The starting design is a 64-residue minibinder that lays two helices against a DUF3291 domain-containing protein from Roseibium sp. RKSG952.

Target sequence: MMDGYHVAQLNVSRPKYDLSDPRFFDFFQYVNRVNAAADRSPGFVWRHIDADAEPGYASVFPYPDVIANLSVWETVADLEDFVFKTVHKRVLVRGGEWFSAKAAGHSVMWRVAKGQLPTFGEAAARLEHLNMHGASEFAFDWDHARQMNANRQVI

Starting design: MTRAEKMLKLMKILLKLLKKKIKETKDPEEKKDLEQEYRDAKRQYEMIKERVEEREAAERKAKQ

Co-folded model of the target and the binder:
């Protein structure tokens, strides 16, 4: 069990097409498969459901048409296993078919107290901090997360 | 149209597509996978729909 903390993760993407466009539908179907896989994964705690994002969703992020995925996991290792060892990996490979740009810093992680759930307002602030100041305990990326785990295991 | 309404519409289309694929698929293993995908998508649809109804009910109560 983690020392009183879980890990939150935000991924933000800008679609090439309107969400109702047939060219985007393939991605939509795939996202539903990924969400179902996450729900069954070891260490999954919670994920945001799009219905909860209205009406404050668009006003929090700098892009009006953003797609945001927000979730909480027991450990970074559990999240890493899901992201890199499951069906989610295909989203990483095929992202260019659905999304317009690889913006640096479109993904961020941070620690949340066990039993607390993040908001999109908090998530946006963590992403902005990562983009402006680089990785830290306040907001980190995969490279930082792996270094933190390696240091804890050695120490 | 709200984002939630767009998502519900897309999920209805997905559910119809999956039903068609299940009916057309003869391989039992593929059919089982499609049936699981249908159940997952239907559960997700119902979760979003319920959350939208809860929000609308809370909005009506707040206006009283």
């Amino acid at each position: 069990m983690m020392d009183g903390y879980h890990v939150a993760q935000l991924n933000v993407s800008r679609p090439k097409y309107d969400l109702s466009d047939p060219r985007f539908f393939d991605f939509f179907q795939y996202v539903n498969r990924v969400n179902a896989a996450a729900d069954r994964s070891p260490g999954f705690v919670w994920r945001h459901i799009d219905a909860d994002a209205e009406p404050g969703y668009a006003s929090v992020f700098p892009y009006p048409d953003v797609i945001a995925n927000l979730s909480v996991w027991e450990t970074v290792a559990d999240l890493e296993d899901f992201v890199f060892k499951t069906v989610h990996k295909r989203v990483l490979v095929r992202g260019g078919e659905w999304f317009s740009a690889k913006a640096a810093g479109h993904s961020v992680m941070w620690r949340v107290a066990k039993g607390q759930l993040p908001t999109f307002g908090e998530a946006a602030a963590r992403l902005e901090h990562l983009n402006m100041h680089g990785a830290s305990e306040f907001a980190f990326d995969w490279d930082h997360a792996r270094q933190m785990n390696a240091n804890r295991q050695v120490i | 149209m709200t984002r939630a309404e767009k998502m519900l519409k897309l999920m209805k289309i997905l559910l119809k597509l999956l039903k068609k694929k299940i009916k057309e698929t003869k391989d039992p293993e593929e059919k089982k996978d499609l049936e699981q995908e249908y159940r997952d998508a239907k559960r997700q649809y119902e979760m979003i729909k319920e959350r939208v109804e809860e929000r609308e009910a809370a909005e009506r109560k707040a206006k009283q």

The binder's first helix sets Met7, Leu10, Met11, Ile13 and Leu14 against an aromatic patch formed by the target's Phe25 and Phe28. Its second helix is more polar: Glu37, Asp40 and Arg43 pair with the target's Arg33, Arg40 and Asp39, respectively, and later turns follow the target loop that begins at Ile49. All structures and outcomes here come from computation, not from experiment.

The first mutant, Leu17Lys, has higher predicted affinity than the start and becomes the running best. On the first helix, leucine only grazes the target's Phe25 and Gln29, whereas lysine rests against Phe25. Its long aliphatic stem probably covers the ring while the charged tip stays in water.

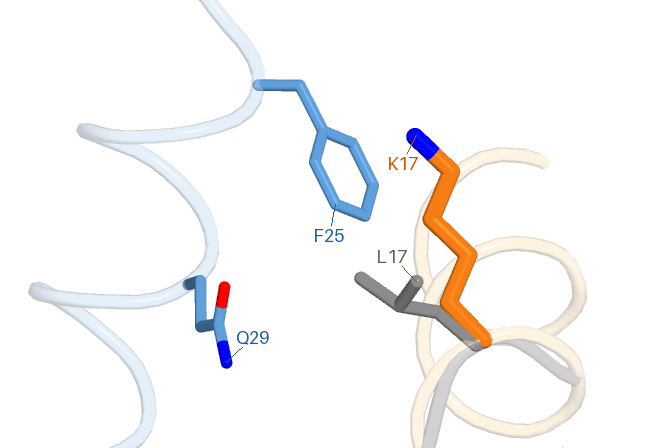
Leu17Lys beside target Phe25 and Gln29, with the old side chain gray, the new one orange and target residues blue. Only one of the repeated predictions is pictured each time, with dashes for its possible hydrogen bonds; the description keeps to bonds found in a majority of the models.

Val52Lys is predicted to be harmless but brings no gain, and it is not kept. The valine, late in the second helix, has only marginal contact with the target's Ala51, and lysine finds no lasting partner, so little seems to depend on this position.

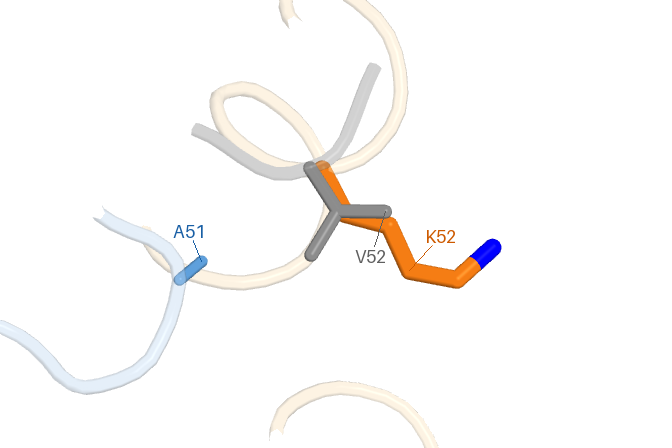
Val52Lys near target Ala51.

With Glu37Gln, predicted affinity is lower, so glutamate stays. The amide still hydrogen-bonds to the target's Gln29 and lies against its Arg33, but the salt bridge to that arginine is gone. Since the side chains are nearly the same shape, the charge is the likely difference.

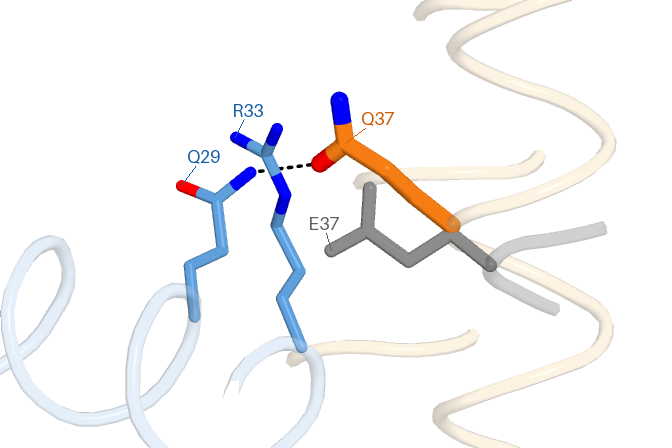
Glu37Gln with target Gln29 and Arg33.

Ile48Arg is predicted to be very harmful and is dropped. Like isoleucine, the arginine contacts the target's Ile49, and it adds a hydrogen bond to that residue's backbone and salt bridges to target Asp50 and Asp52. Some contacts appear elsewhere too, but binder Met11 leaves target Phe28, binder Leu14 leaves target Asn32, and binder Arg43 loses its salt bridge. Reaching the acidic loop this way may unseat the rest of the interface.

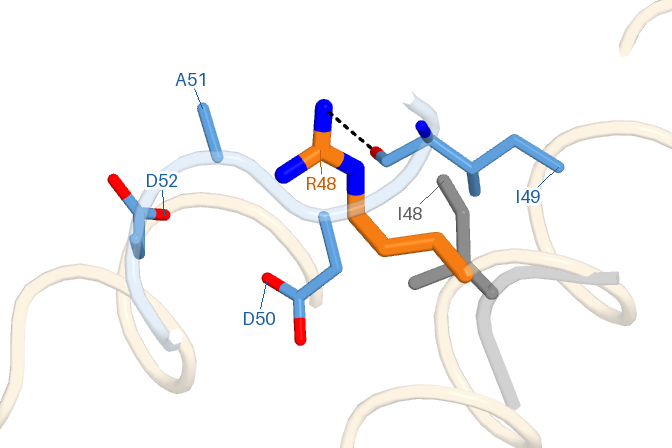
Ile48Arg with target Ile49, Asp50, Ala51 and Asp52.

Arg55Ala lowers predicted affinity, and the running best stands. Arginine extends from the far end of the second helix to the target's Glu54, while alanine makes no stable contact. A long, positive side chain plausibly suits this acidic stretch.

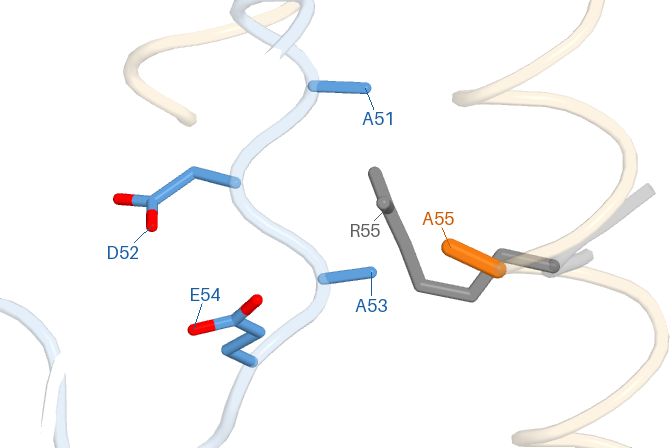
Arg55Ala beside the target loop from Ala51 to Glu54.

Arg51Met is predicted to be harmful and is also set aside. Arginine lies across the target's Ile49 and Ala51, but methionine holds only Ile49. Reduced coverage of the loop may be the cost, and a new contact between binder Arg3 and target Leu19 does not make up for it.

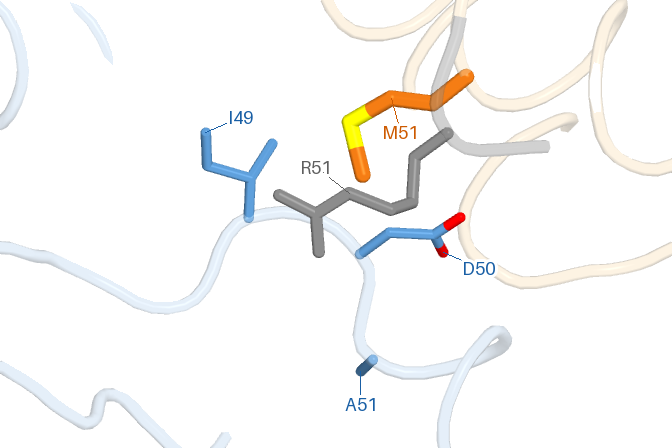
Arg51Met with target Ile49, Asp50 and Ala51.

Ala4Gly+Leu10Met+Met11Ser raises predicted affinity, and all three first-helix mutations enter the running best. Where Leu10 meets only the target's Phe28, methionine also reaches its Ser20 and Phe25. Ser11 retains target Phe28 but gives up Asn32, and position 4 stays at the fringe. The binder's Arg3 and Lys6 also settle against target Leu19 and Ser20. Broader coverage of the aromatic patch is a reasonable explanation, though no single mutation can be credited.

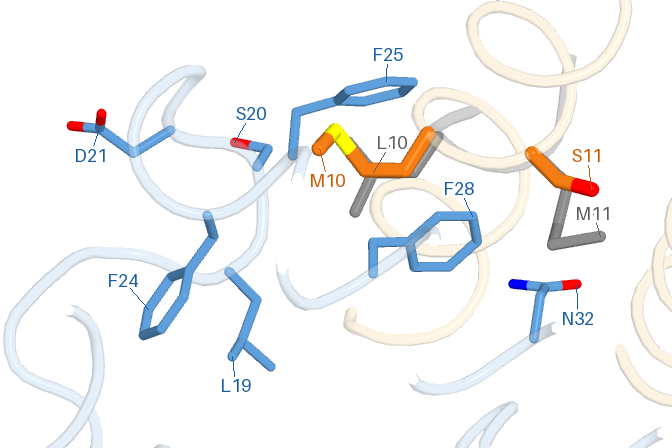
Leu10Met and Met11Ser among target residues including Ser20, Phe25, Phe28 and Asn32.

Arg51Val leaves predicted affinity about the same and is not carried forward. Valine preserves the contacts with both Ile49 and Ala51 of the target. Although methionine was tried in a different background, the comparison suggests that fit against the loop matters more here than positive charge.

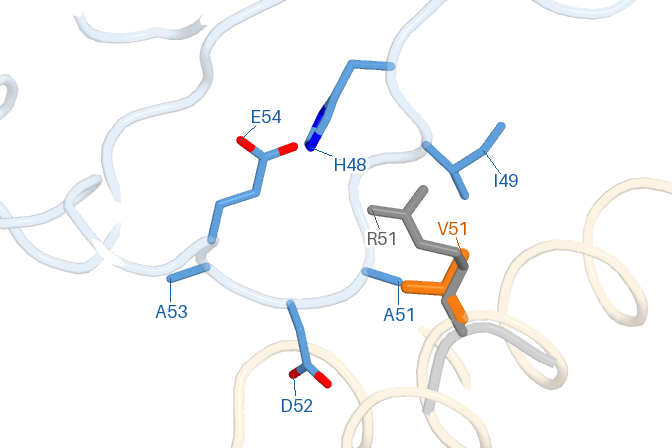
Arg51Val alongside target residues His48 to Glu54.

Met47Leu is predicted to be neutral, so methionine remains. Either side chain leans on the target's Ile49, and the two appear interchangeable as hydrophobic partners. Nearby, target Asp39 trades its salt bridge with binder Arg43 for a hydrogen bond with binder Gln44.

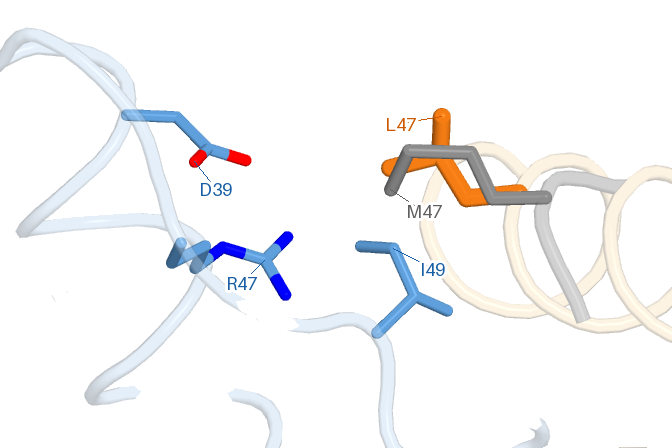
Met47Leu with target Asp39, Arg47 and Ile49.

For Leu14Asn, predicted affinity is much lower, and the mutant is discarded. Leucine sits among the target's Phe25, Phe28, Gln29 and Asn32. Asparagine still touches the rings and hydrogen-bonds to Gln29, but loses Asn32, while binder Glu37 loses its own bond to Gln29 and binder Arg43 its salt bridge. Burying an amide against aromatic rings probably costs more in lost hydration than the new bond repays.

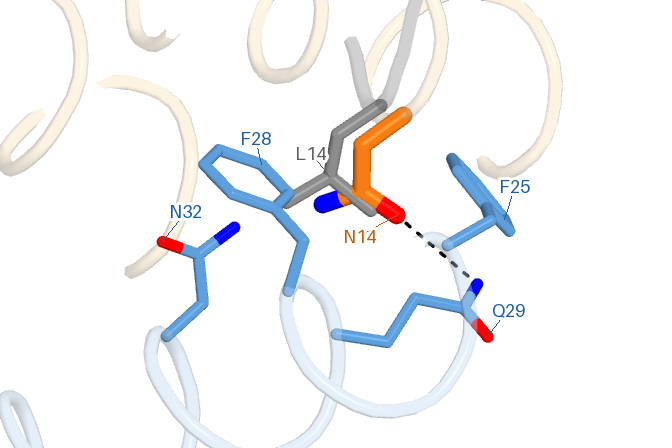
Leu14Asn with target Phe25, Phe28, Gln29 and Asn32.

Met47Glu is predicted to be helpful and joins the running best. Glutamate keeps the contact with target Ile49 and adds a salt bridge to target Arg47, which apparently outweighs its proximity to the target's negative Asp39. Binder Gln44 shifts from target Arg47 to hydrogen bonds with Asn35 and the Asn32 backbone, which may contribute too. Neither methionine nor leucine can offer this charge pairing.

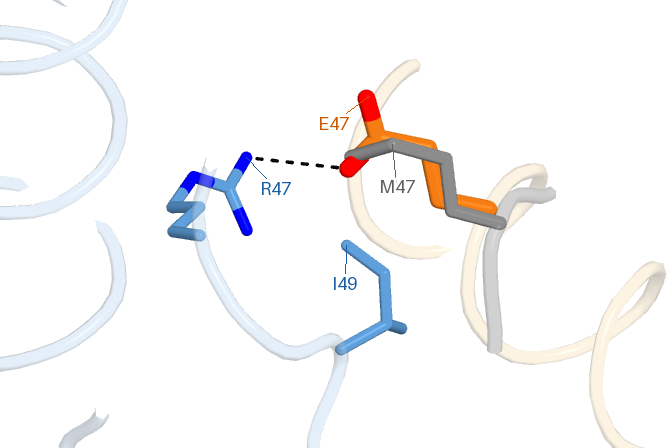
Met47Glu with target Arg47 and Ile49.

Leu18His gives lower predicted affinity and is not adopted. Leucine merely brushes the target's Gln29, and histidine has no persistent contact, so the direct change explains little. The effect may be indirect, through the seating of the helices: binder Ser11, Leu14 and Glu37 lose their respective links to target Phe28, Asn32 and Gln29.

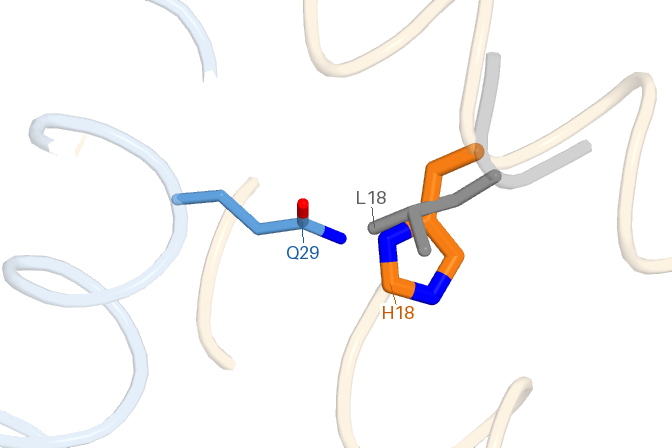
Leu18His near target Gln29.

Met7Leu makes no appreciable difference to predicted affinity, and the running best is unchanged. Leucine keeps methionine's contacts with the target's Phe28 and Asp50 and adds Ala51. Either hydrophobic side chain seems able to fill the space between the aromatic patch and the loop.

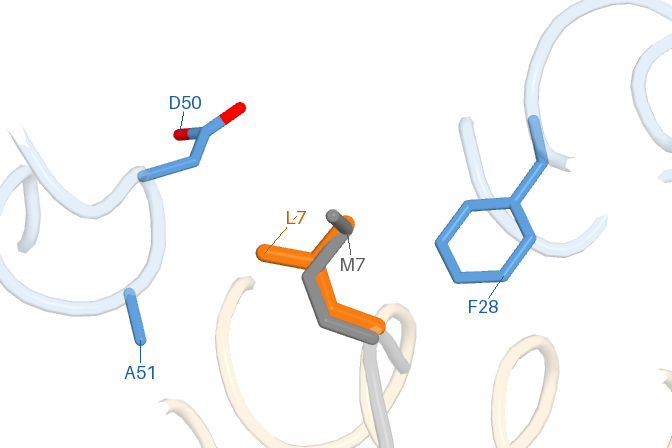
Met7Leu with target Phe28, Asp50 and Ala51.

Met7Asn+Asp40Tyr+Gln44Ser is predicted to be strongly harmful and is rejected. Asn7 bonds to the backbone of target Asp50 but abandons Phe28. Tyr40 spreads along the target helix and hydrogen-bonds to target Asp39 and Arg47, at the price of the salt bridge to target Arg40. Ser44 lacks glutamine's hydrogen bonds, and binder Glu47 loses its salt bridge. Any of these losses could matter, and their shares cannot be separated.

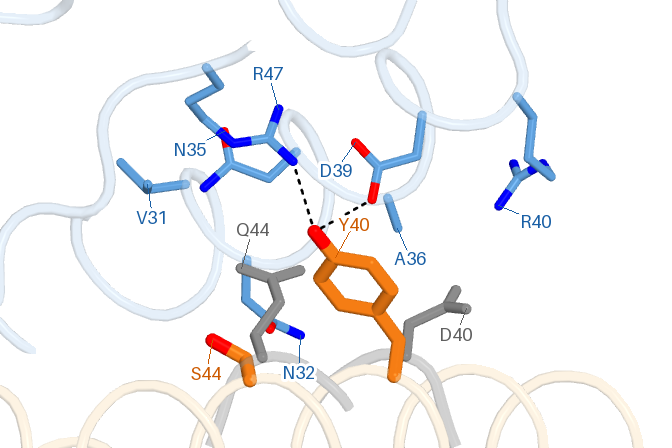
Asp40Tyr and Gln44Ser among target residues including Asn32, Asn35, Asp39, Arg40 and Arg47.

Predicted affinity falls with Glu37Thr, so glutamate again stays. The short threonine makes no sustained contact with the target's Gln29 or Arg33. Taken with the glutamine mutant, this suggests that the position needs both reach and negative charge.

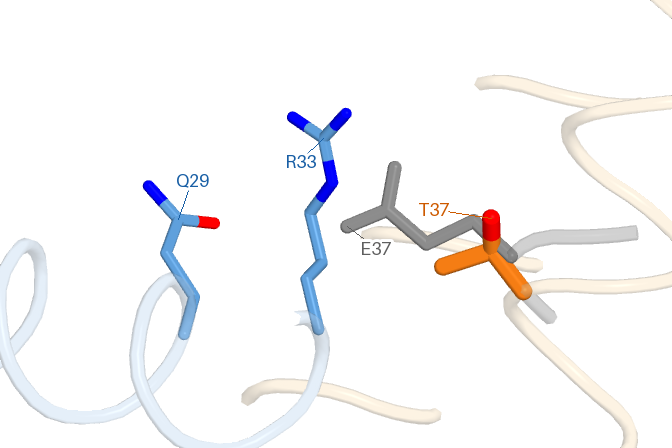
Glu37Thr with target Gln29 and Arg33.

Ile48Arg, tried on the current running best, gives higher predicted affinity and is kept. Isoleucine here contacts only the target's Ala51. Arginine lies against target Phe28 and Ala51, hydrogen-bonds to Asn32 and forms a salt bridge with Asp50. Binder Ser11 loses Phe28, but this time Leu14 and Arg43 keep their partners, and Arg3 gains a bond to the target's Asp50 backbone. The earlier, opposite result comes from a design without Ala4Gly+Leu10Met+Met11Ser or Met47Glu. Perhaps the smaller Ser11 opens room beside target Phe28 and Asn32, though no mutant isolates this.

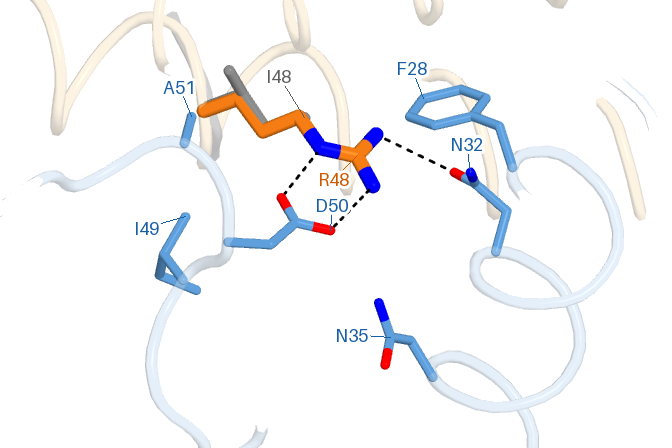
Ile48Arg among target residues including Phe28, Asn32, Asp50 and Ala51.

Arg48Phe is predicted to be harmful, and arginine is retained. The ring rests on the target's Ile49 and Asp50 but cannot supply the hydrogen bond or salt bridge, and binder Arg3 and Met7 lose their hold on target Asp50. Hydrophobic bulk seems a poor substitute for arginine's polar tip.

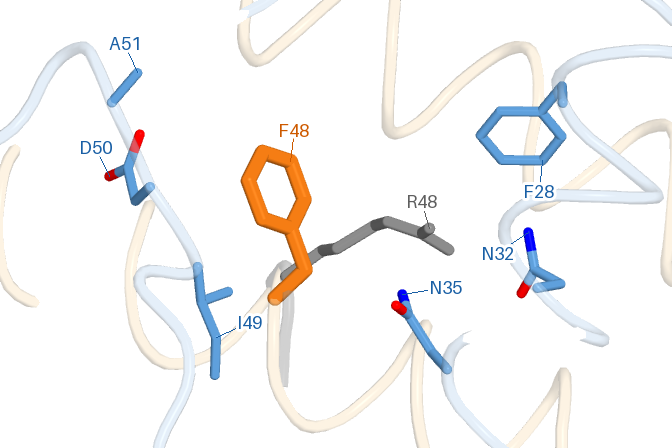
Arg48Phe among target residues including Phe28, Asn32, Ile49 and Asp50.

The best design overall carries Ala4Gly+Leu10Met+Met11Ser+Leu17Lys+Met47Glu+Ile48Arg. Its predicted affinity is much higher than that of the start, and its interface is modelled with confidence.

Final design: MTRGEKMLKMSKILLKKLKKKIKETKDPEEKKDLEQEYRDAKRQYEERKERVEEREAAERKAKQ

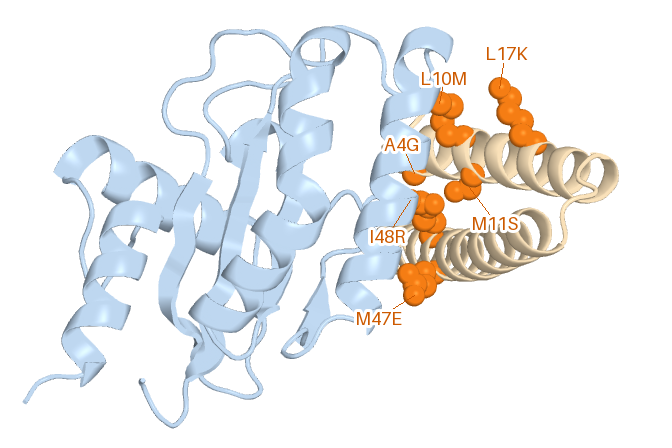
The final complex, with the target pale blue, the binder pale orange and side chains that differ from the start as orange spheres.

On the binder's first helix, the predictions favor nonpolar cover for the target's Phe25 and Phe28: leucine at 14, methionine or leucine at 7, and the stem of a lysine at 17. Methionine at 10 is favored as part of a set with glycine at 4 and serine at 11.

On the second helix, they favor matched charges with enough reach: glutamate at 37 for target Arg33, glutamate at 47 for target Arg47, and arginine at 55 beside the acidic loop. Arginine at 48 is favored where its surroundings let it span target Phe28, Asn32 and Asp50, so it needs checking in each new background. Binder Asp40 and Gln44 are worth keeping, though the evidence comes from a combined mutant. Position 51 accepts arginine or valine, and 52 accepts valine or lysine.

The predictions argue against asparagine at 14, a neutral or short side chain at 37, histidine at 18, phenylalanine at 48, methionine at 51 and truncation at 55. Above all, they warn against gaining new polar bonds at the expense of the existing packing around the aromatic patch and the salt bridges that flank it.